# Editing a minibinder against a DUF2730 protein

The target is a DUF2730 domain-containing protein from Zoogloeaceae.

Target sequence: MDPKELQTWLSIINTVVIWAVAIYTWQANRNRVTNERISSLQGSLNARIESIGTDMDRRLDTHADRLSRVEKDLEHAPTHEDLKRLHARIDDLAGGIRGLEGEFKGANHTLQLIHGYLLQGKQ

Starting binder: MSMEELLEIAAEEPDAIEDLLAADEAYDEDDSDEALREVYERMYEAAVAFRRLVEAMLEVLDAEGDPEGDELRERVRELIARADERIEEVERLL

Here is the predicted structure of the unmutated complex.
Amino acid sequence: MDPKELQTWLSIINTVVIWAVAIYTWQANRNRVTNERISSLQGSLNARIESIGTDMDRRLDTHADRLSRVEKDLEHAPTHEDLKRLHARIDDLAGGIRGLEGEFKGANHTLQLIHGYLLQGKQ
Amino acid sequence: MSMEELLEIAAEEPDAIEDLLAADEAYDEDDSDEALREVYERMYEAAVAFRRLVEAMLEVLDAEGDPEGDELRERVRELIARADERIEEVERLL
């Protein structure tokens, strides 16, 4: 191989290395920005979850108070179909909200576990 | 599906729950059959949004395909079963 051809091949190799570094740097910068966006979205979502959880607890307390009042009325007149129907409706509402609260919080916890799993990557 | 897309889907659940809580508060002030039906319709939409979220979680974990994620996939499958039960329970109230 003559020296001119060797210089040409070394120049080609150097050019390929420069482009590989540029592509790698560009991809690494994109990954950093993407991770910052994910962290921002998760932080915003967590703040909403805490606020909504407080509101759900408040509605559950309201329904518990309504149930207590209906149960007291049933003690004085135990043959009330209207009061039994109201009790069932309030119980169904509270049960639905309580169930969704537990499911929502469980999903958020699992979402955080998934995020942590993906960030650890594979070694 | 990316984690960013999963978080965007997850944000739909707070929106659905806010609508549910607003309907519940409105029913507290006006106990009409129409207001009660609105509460159950919002519960249904919240359960559907929950189902969509946990399905998206499984899609993310399945795309990784790593055996290390098997415990998370099992947890998510349990959440999917919970979501199906919630939808059926709310459908009975509608």

Nothing here is measured in a lab: every structure is computed, and every effect is judged from a prediction.

## Candidate 1: D24->V + R86->K

Together, D24->V + R86->K are expected to hurt badly. On the binder's first helix, D24 forms a salt bridge with the target's R59 and a hydrogen bond with its H63, which valine's side chain cannot do. On the third helix, R86 pairs with the target's E103, and lysine keeps the charge with less reach. The complex is no longer modelled reliably, so either swap could be responsible.

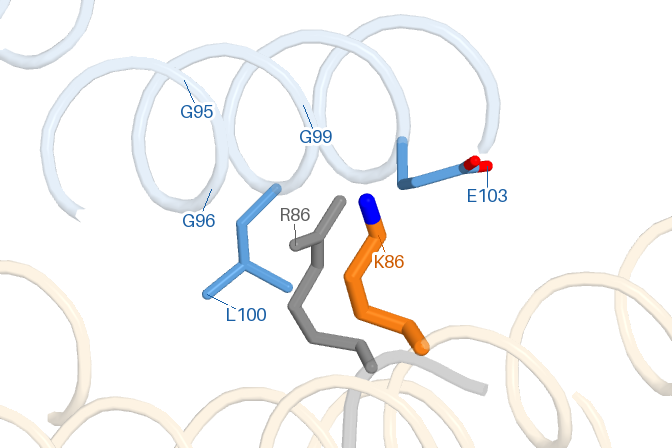
R86->K near the target's G99, L100 and E103, with the old side chain in gray, the new one in orange and target residues in blue. These views use one predicted model apiece and draw its polar contacts as dashes; the text follows the consensus of the predictions, so the two can differ.

## Candidate 2: D28->W + V39->W + Y40->M

Expect D28->W + V39->W + Y40->M to hurt a great deal. The binder's D28 attracts the target's R59 and R66, while V39 and Y40, on the second helix, rest against the target's L93. Tryptophans remove a charge and add considerable bulk, which may crowd this region, though no trustworthy arrangement emerges to confirm it.

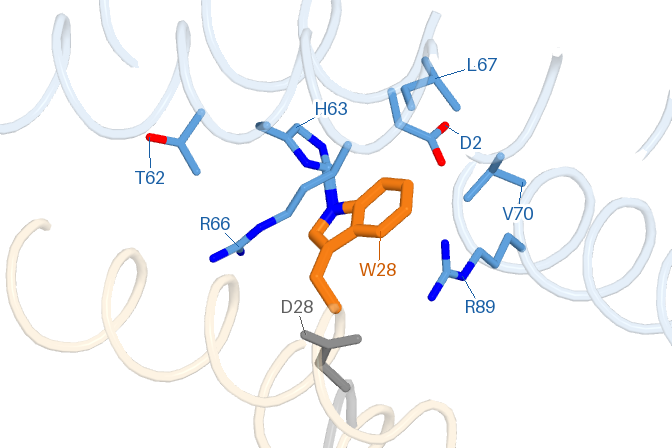
D28->W with the target's T62, H63, R66 and R89.

## Candidate 3: L53->Q

L53->Q is expected to help. The binder's leucine, on the second helix, only grazes the target's A107, and glutamine brushes both A107 and L111. A polar group may suit this edge of the interface, but such faint contacts don't explain the gain. Q53 is carried forward into the working design.

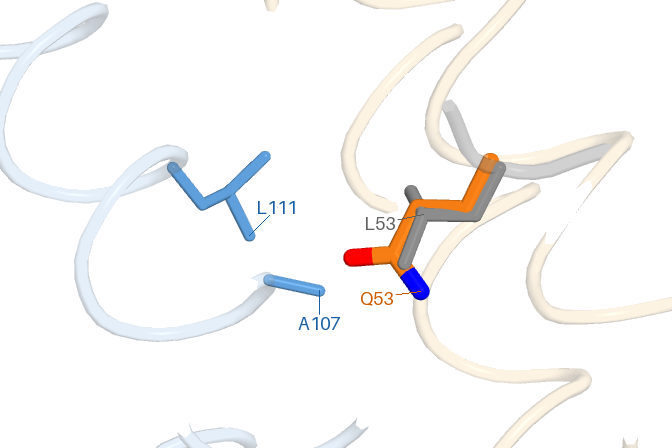
L53->Q beside the target's A107 and L111.

## Candidate 4: D28->W

On its own, D28->W is expected to hurt severely. Tryptophan finds partners, hydrogen bonding to the target's H63 and leaning on R66 and I90, but the salt bridges to R59 and R66 vanish. Elsewhere, the binder's E8 loses the target's R37, and its D24 loses the target's I97. This arginine-rich patch seems to value a negative charge over extra surface, and the swap could by itself account for candidate 2.

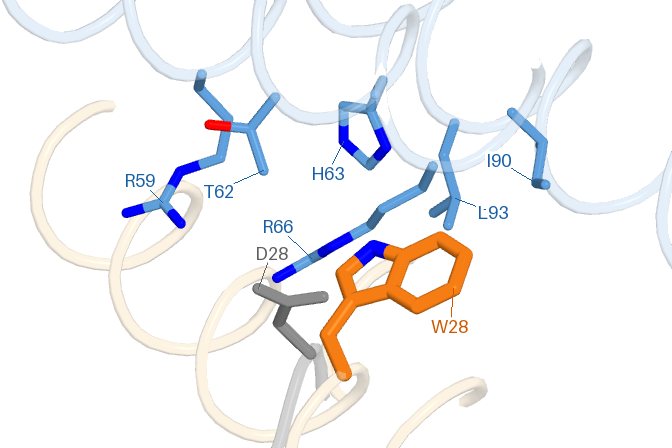
D28->W among the target's R59, H63, R66 and I90.

## Candidate 5: E18->A + A47->L

The pair E18->A + A47->L is expected to hurt heavily. The binder's E18, on the first helix, pairs with the target's R48 and lies against I52, and alanine has neither its charge nor its length. A47, on the second helix, is just within reach of the target's L100, where leucine may not fit. With the binding geometry uncertain, the two effects cannot be separated.

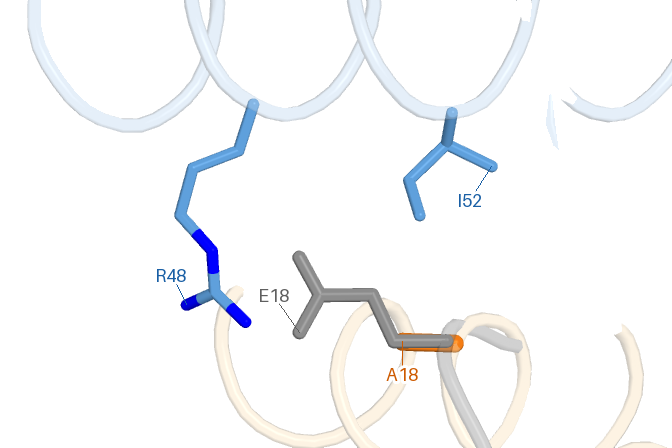
E18->A near the target's R48 and I52.

## Candidate 6: D24->R + D28->G

With D24->R + D28->G, the prediction is that the swaps hurt sharply. Both binder aspartates pair with the target's R59, and D28 also reaches R66. Arginine brings a like charge to that positive patch, while glycine removes a side chain and tends to loosen a helix. Either could explain why the binder finds no convincing placement.

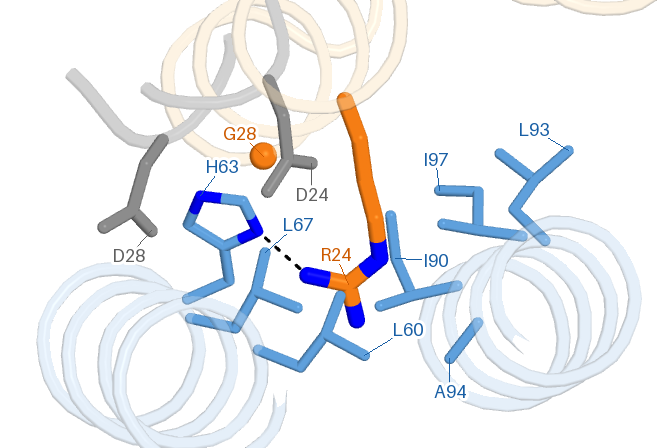
D24->R + D28->G with the target's H63, I90, L93 and I97.

## Candidate 7: L21->I + D24->R

L21->I + D24->R is also expected to hurt greatly. The binder's L21 nestles against the target's D55, M56 and R59. Isoleucine is just as greasy but branches nearer the backbone, which could spoil the fit. Repulsion between the new arginine and the target's R59 is another suspect, and the modelled complex is too uncertain to decide.

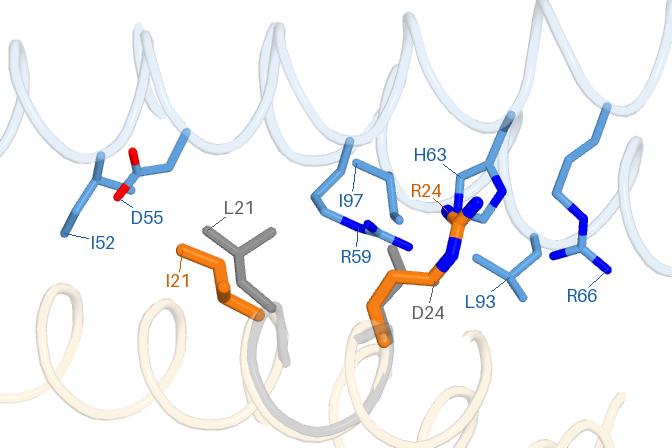
L21->I + D24->R laid onto the earlier design's pose, near the target's D55, R59, H63 and I97.

## Candidate 8: L21->F

The single swap L21->F is expected to hurt a lot. Phenylalanine keeps leucine's contacts with the target's D55, M56 and R59 and even adds I52, so its own contacts don't explain the drop. However, the binder's E8 again parts from the target's R37, and its D24 from the target's I97. The larger ring may be nudging the first helix out of position.

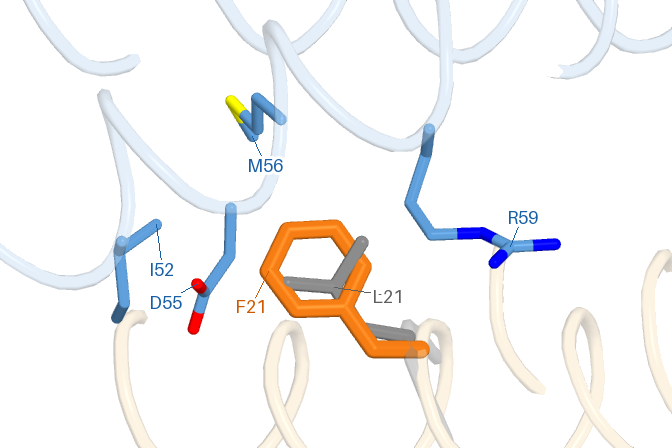
L21->F against the target's I52, D55, M56 and R59.

## Candidate 9: L20->V + D24->E + L72->Q

Combined, L20->V + D24->E + L72->Q are expected to hurt substantially. The binder's E24 still engages the target's R59 and H63, but neither it nor the shorter V20 reaches the target's I97. On the third helix, L72 covers the target's L113, I114 and Y117, whereas polar glutamine holds only Y117.

Charge pairs also shift: the target's R59 trades the binder's D28 for its E25, and the binder's E8 loses the target's R37. Weaker hydrophobic packing is a plausible cause, though no swap is isolated.

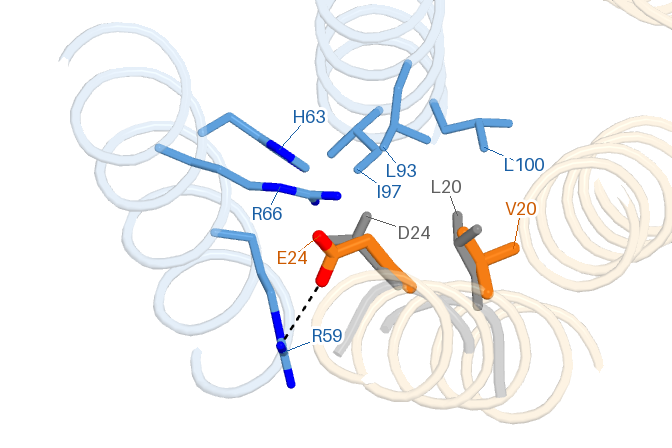
D24->E + L20->V near the target's R59, H63, I97 and L100.

## Candidate 10: E55->A + E64->F

E55->A + E64->F is expected to help. Binder position 55 has no lasting contact with the target before or after. Further along the second helix, E64 lies against the target's Y117 and L118, and phenylalanine settles on L118 alone. A nonpolar ring may suit that leucine better than an acid does, and alanine may steady the helix, but neither can be credited separately. Both join the working design.

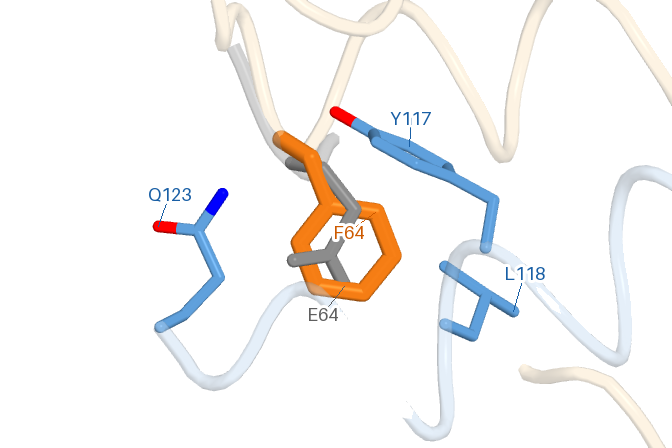
E64->F beside the target's Y117 and L118.

## Candidate 11: L21->K + D24->L + Y27->A

The prediction for L21->K + D24->L + Y27->A is that they hurt considerably. All lie on the binder's first helix. Lysine brings positive charge close to the target's R59, leucine gives up aspartate's bonds to R59 and H63, and alanine removes the ring that rests on the target's L93. Each is a plausible liability, and no dependable complex results.

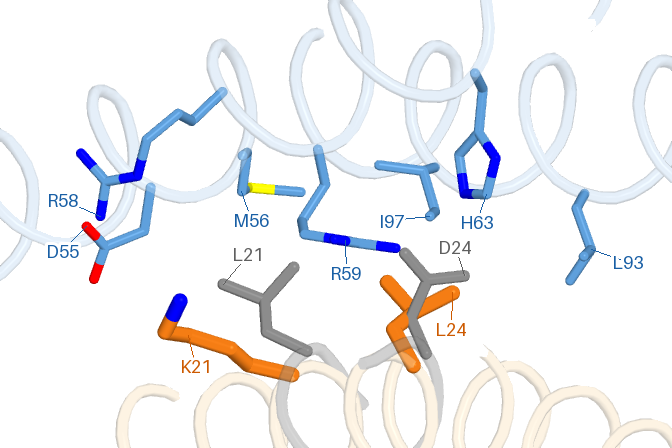
D24->L + L21->K laid onto the earlier design's pose, with the target's D55, M56, R59 and H63.

## Candidate 12: E13->Q + I17->Y + F50->V

As a set, E13->Q + I17->Y + F50->V are expected to help. On the binder's first helix, Q13 keeps the contact with the target's F104 and adds a hydrogen bond to N108. Y17 retains isoleucine's contacts with the target's I52, M56 and F104, and also reaches L100, hydrogen bonding to its backbone.

On the second helix, V50 only skims the target's E103 and A107, where phenylalanine sat firmly. The neighbors rearrange: the binder's Q53 now hydrogen bonds to the target's N108, and the binder's V54 takes over from its M57 against the target's A107. The smaller valine may make room for tyrosine, but the credit belongs to the group. All three enter the working design.

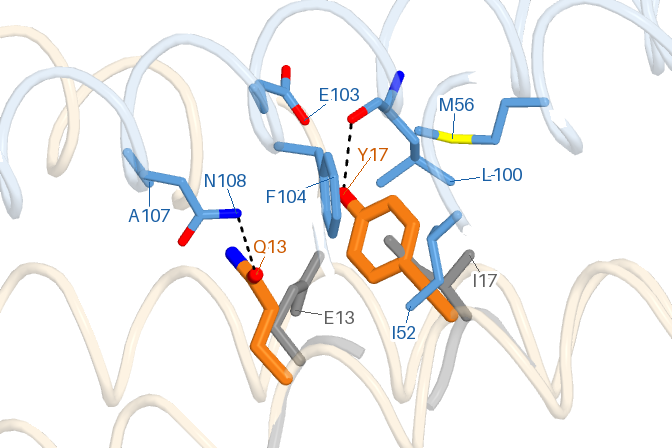
I17->Y + E13->Q among the target's I52, M56, L100, F104 and N108.

## Candidate 13: E18->V + D24->Q + M43->Q

E18->V + D24->Q + M43->Q is expected to hurt markedly. The first two swaps remove the binder acids that pair with the target's R48 and R59. The third puts a polar amide where methionine, on the second helix, covers the target's L93, G96 and L100. Charge pairing and hydrophobic packing probably both suffer, though the binder's position is too doubtful to tell.

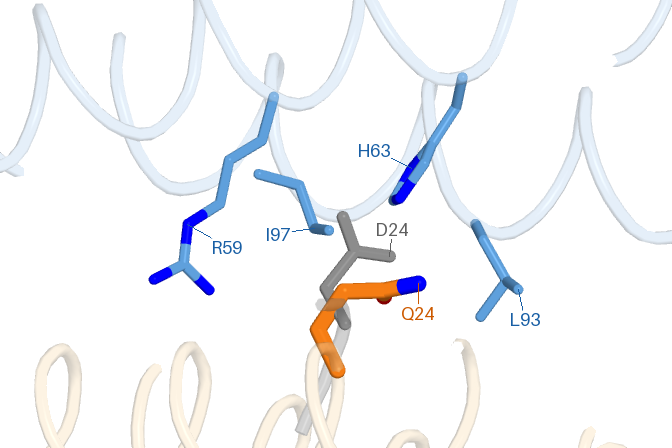
D24->Q near the target's R59, H63, L93 and I97.

## Candidate 14: D15->E + A46->L + D66->R

Taken together, D15->E + A46->L + D66->R are expected to hurt badly. The binder's D15 pairs with the target's R48, and glutamate preserves that charge. A46 sits at the fringe of the target's L100, where leucine needs more room. D66, in a binder loop, hydrogen bonds to the target's Y117, and arginine changes both its length and its charge. No reliable model shows which matters.

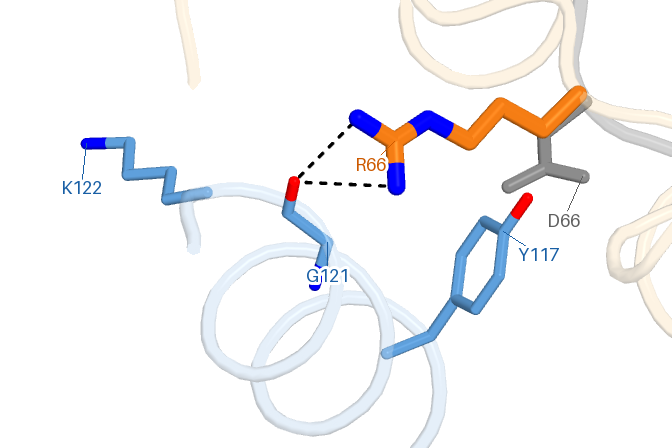
D66->R near the target's Y117, G121 and K122.

## Candidate 15: D15->E

Alone, D15->E is expected to make little difference. The binder's salt bridge to the target's R48 fades to a glancing contact, so it appears dispensable, perhaps because the binder's E18 also pairs with that arginine. This points toward the other swaps, or the combination, as the trouble in candidate 14. The working design keeps D15.

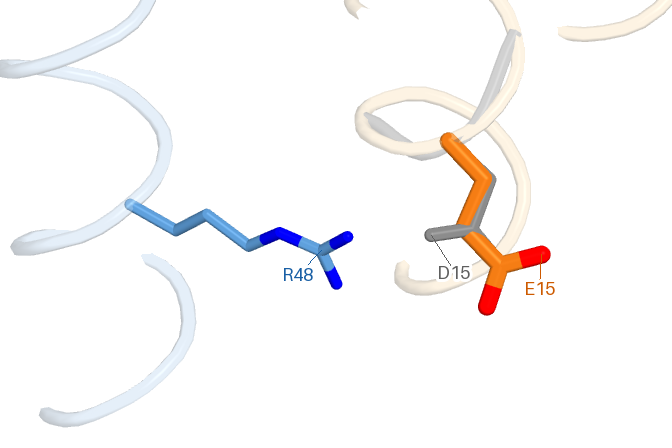
D15->E beside the target's R48.

## Candidate 16: L7->I + D33->E + E68->W

The trio L7->I + D33->E + E68->W is expected to hurt severely. The binder's L7 fits among the target's I38, L41, Q42 and L111, a cluster that may be sensitive to branching. D33 pairs with the target's R89, and glutamate would push that charge further out. E68 lies against the target's Y117, where tryptophan adds bulk. The arrangement becomes uncertain, leaving the cause open.

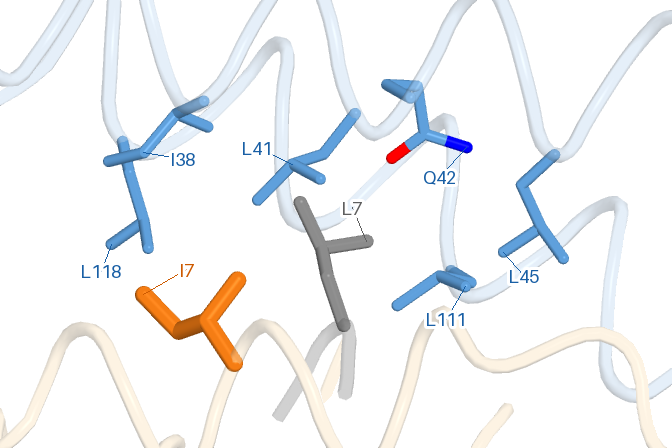
L7->I laid onto the earlier design's pose, among the target's I38, L41, Q42 and L111.

## Candidate 17: D31->M + D66->W + R82->K

D31->M + D66->W + R82->K is expected to hurt a great deal. The aspartates sit in the binder's loops, with D31 pairing with the target's R89 and D66 hydrogen bonding to its Y117. Large hydrophobic replacements could disturb both those bonds and the turns themselves. Lysine also shortens the side chain that meets the target's E103. Without a credible complex, blame cannot be divided.

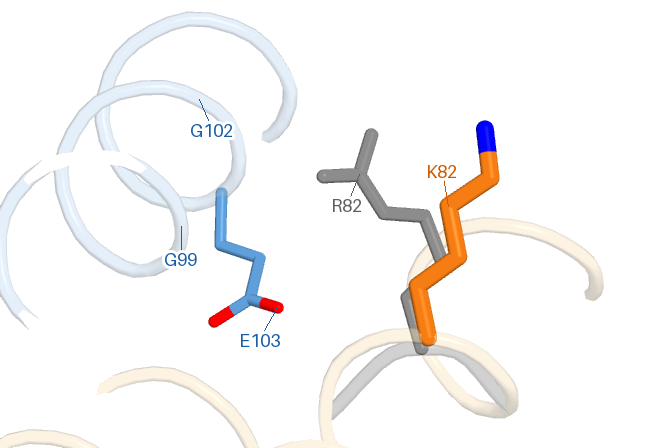
R82->K laid onto the earlier design's pose, near the target's G99, G102 and E103.

## What this target wants

The best design is candidate 12, carrying E13->Q + I17->Y + F50->V + L53->Q + E55->A + E64->F. Its interface is modelled with confidence and is predicted to be far better than the starting one.

Final binder: MSMEELLEIAAEQPDAYEDLLAADEAYDEDDSDEALREVYERMYEAAVAVRRQVAAMLEVLDAFGDPEGDELRERVRELIARADERIEEVERLL

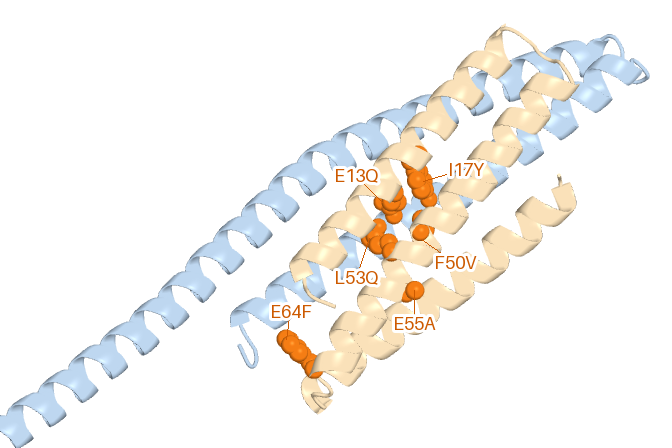
The whole final complex, with the target in pale blue, the binder in pale orange and side chains that differ from the start as orange spheres.

The predictions favor acids facing the target's arginines: binder E18 at R48, D24 and D28 around R59 and R66, and D31 and D33 at R89. The evidence is most direct for D28. Every candidate that changes D24 fares much worse, though always with other swaps present. Binder position 15 tolerates either acid, and the target's E103 is met by the binder's R86.

They also favor well-fitted hydrophobic side chains: binder L7 at the target's I38, L41 and L111, L21 at its M56, V39, Y40 and M43 around its L93, and M57, L61, F64 and L72 along its L111 to L118 stretch. Near the target's L100, F104 and N108, the preferred combination is the binder's Y17, Q13 and Q53, which add hydrogen bonds, alongside a small V50.

What the predictions discourage most clearly is tryptophan at binder position 28 and phenylalanine at 21, both harmful even though they touch new target residues. The combined swaps also caution against positive charge near the target's R59, polar replacements for the binder's M43 or L72, and bulky residues in place of its loop aspartates.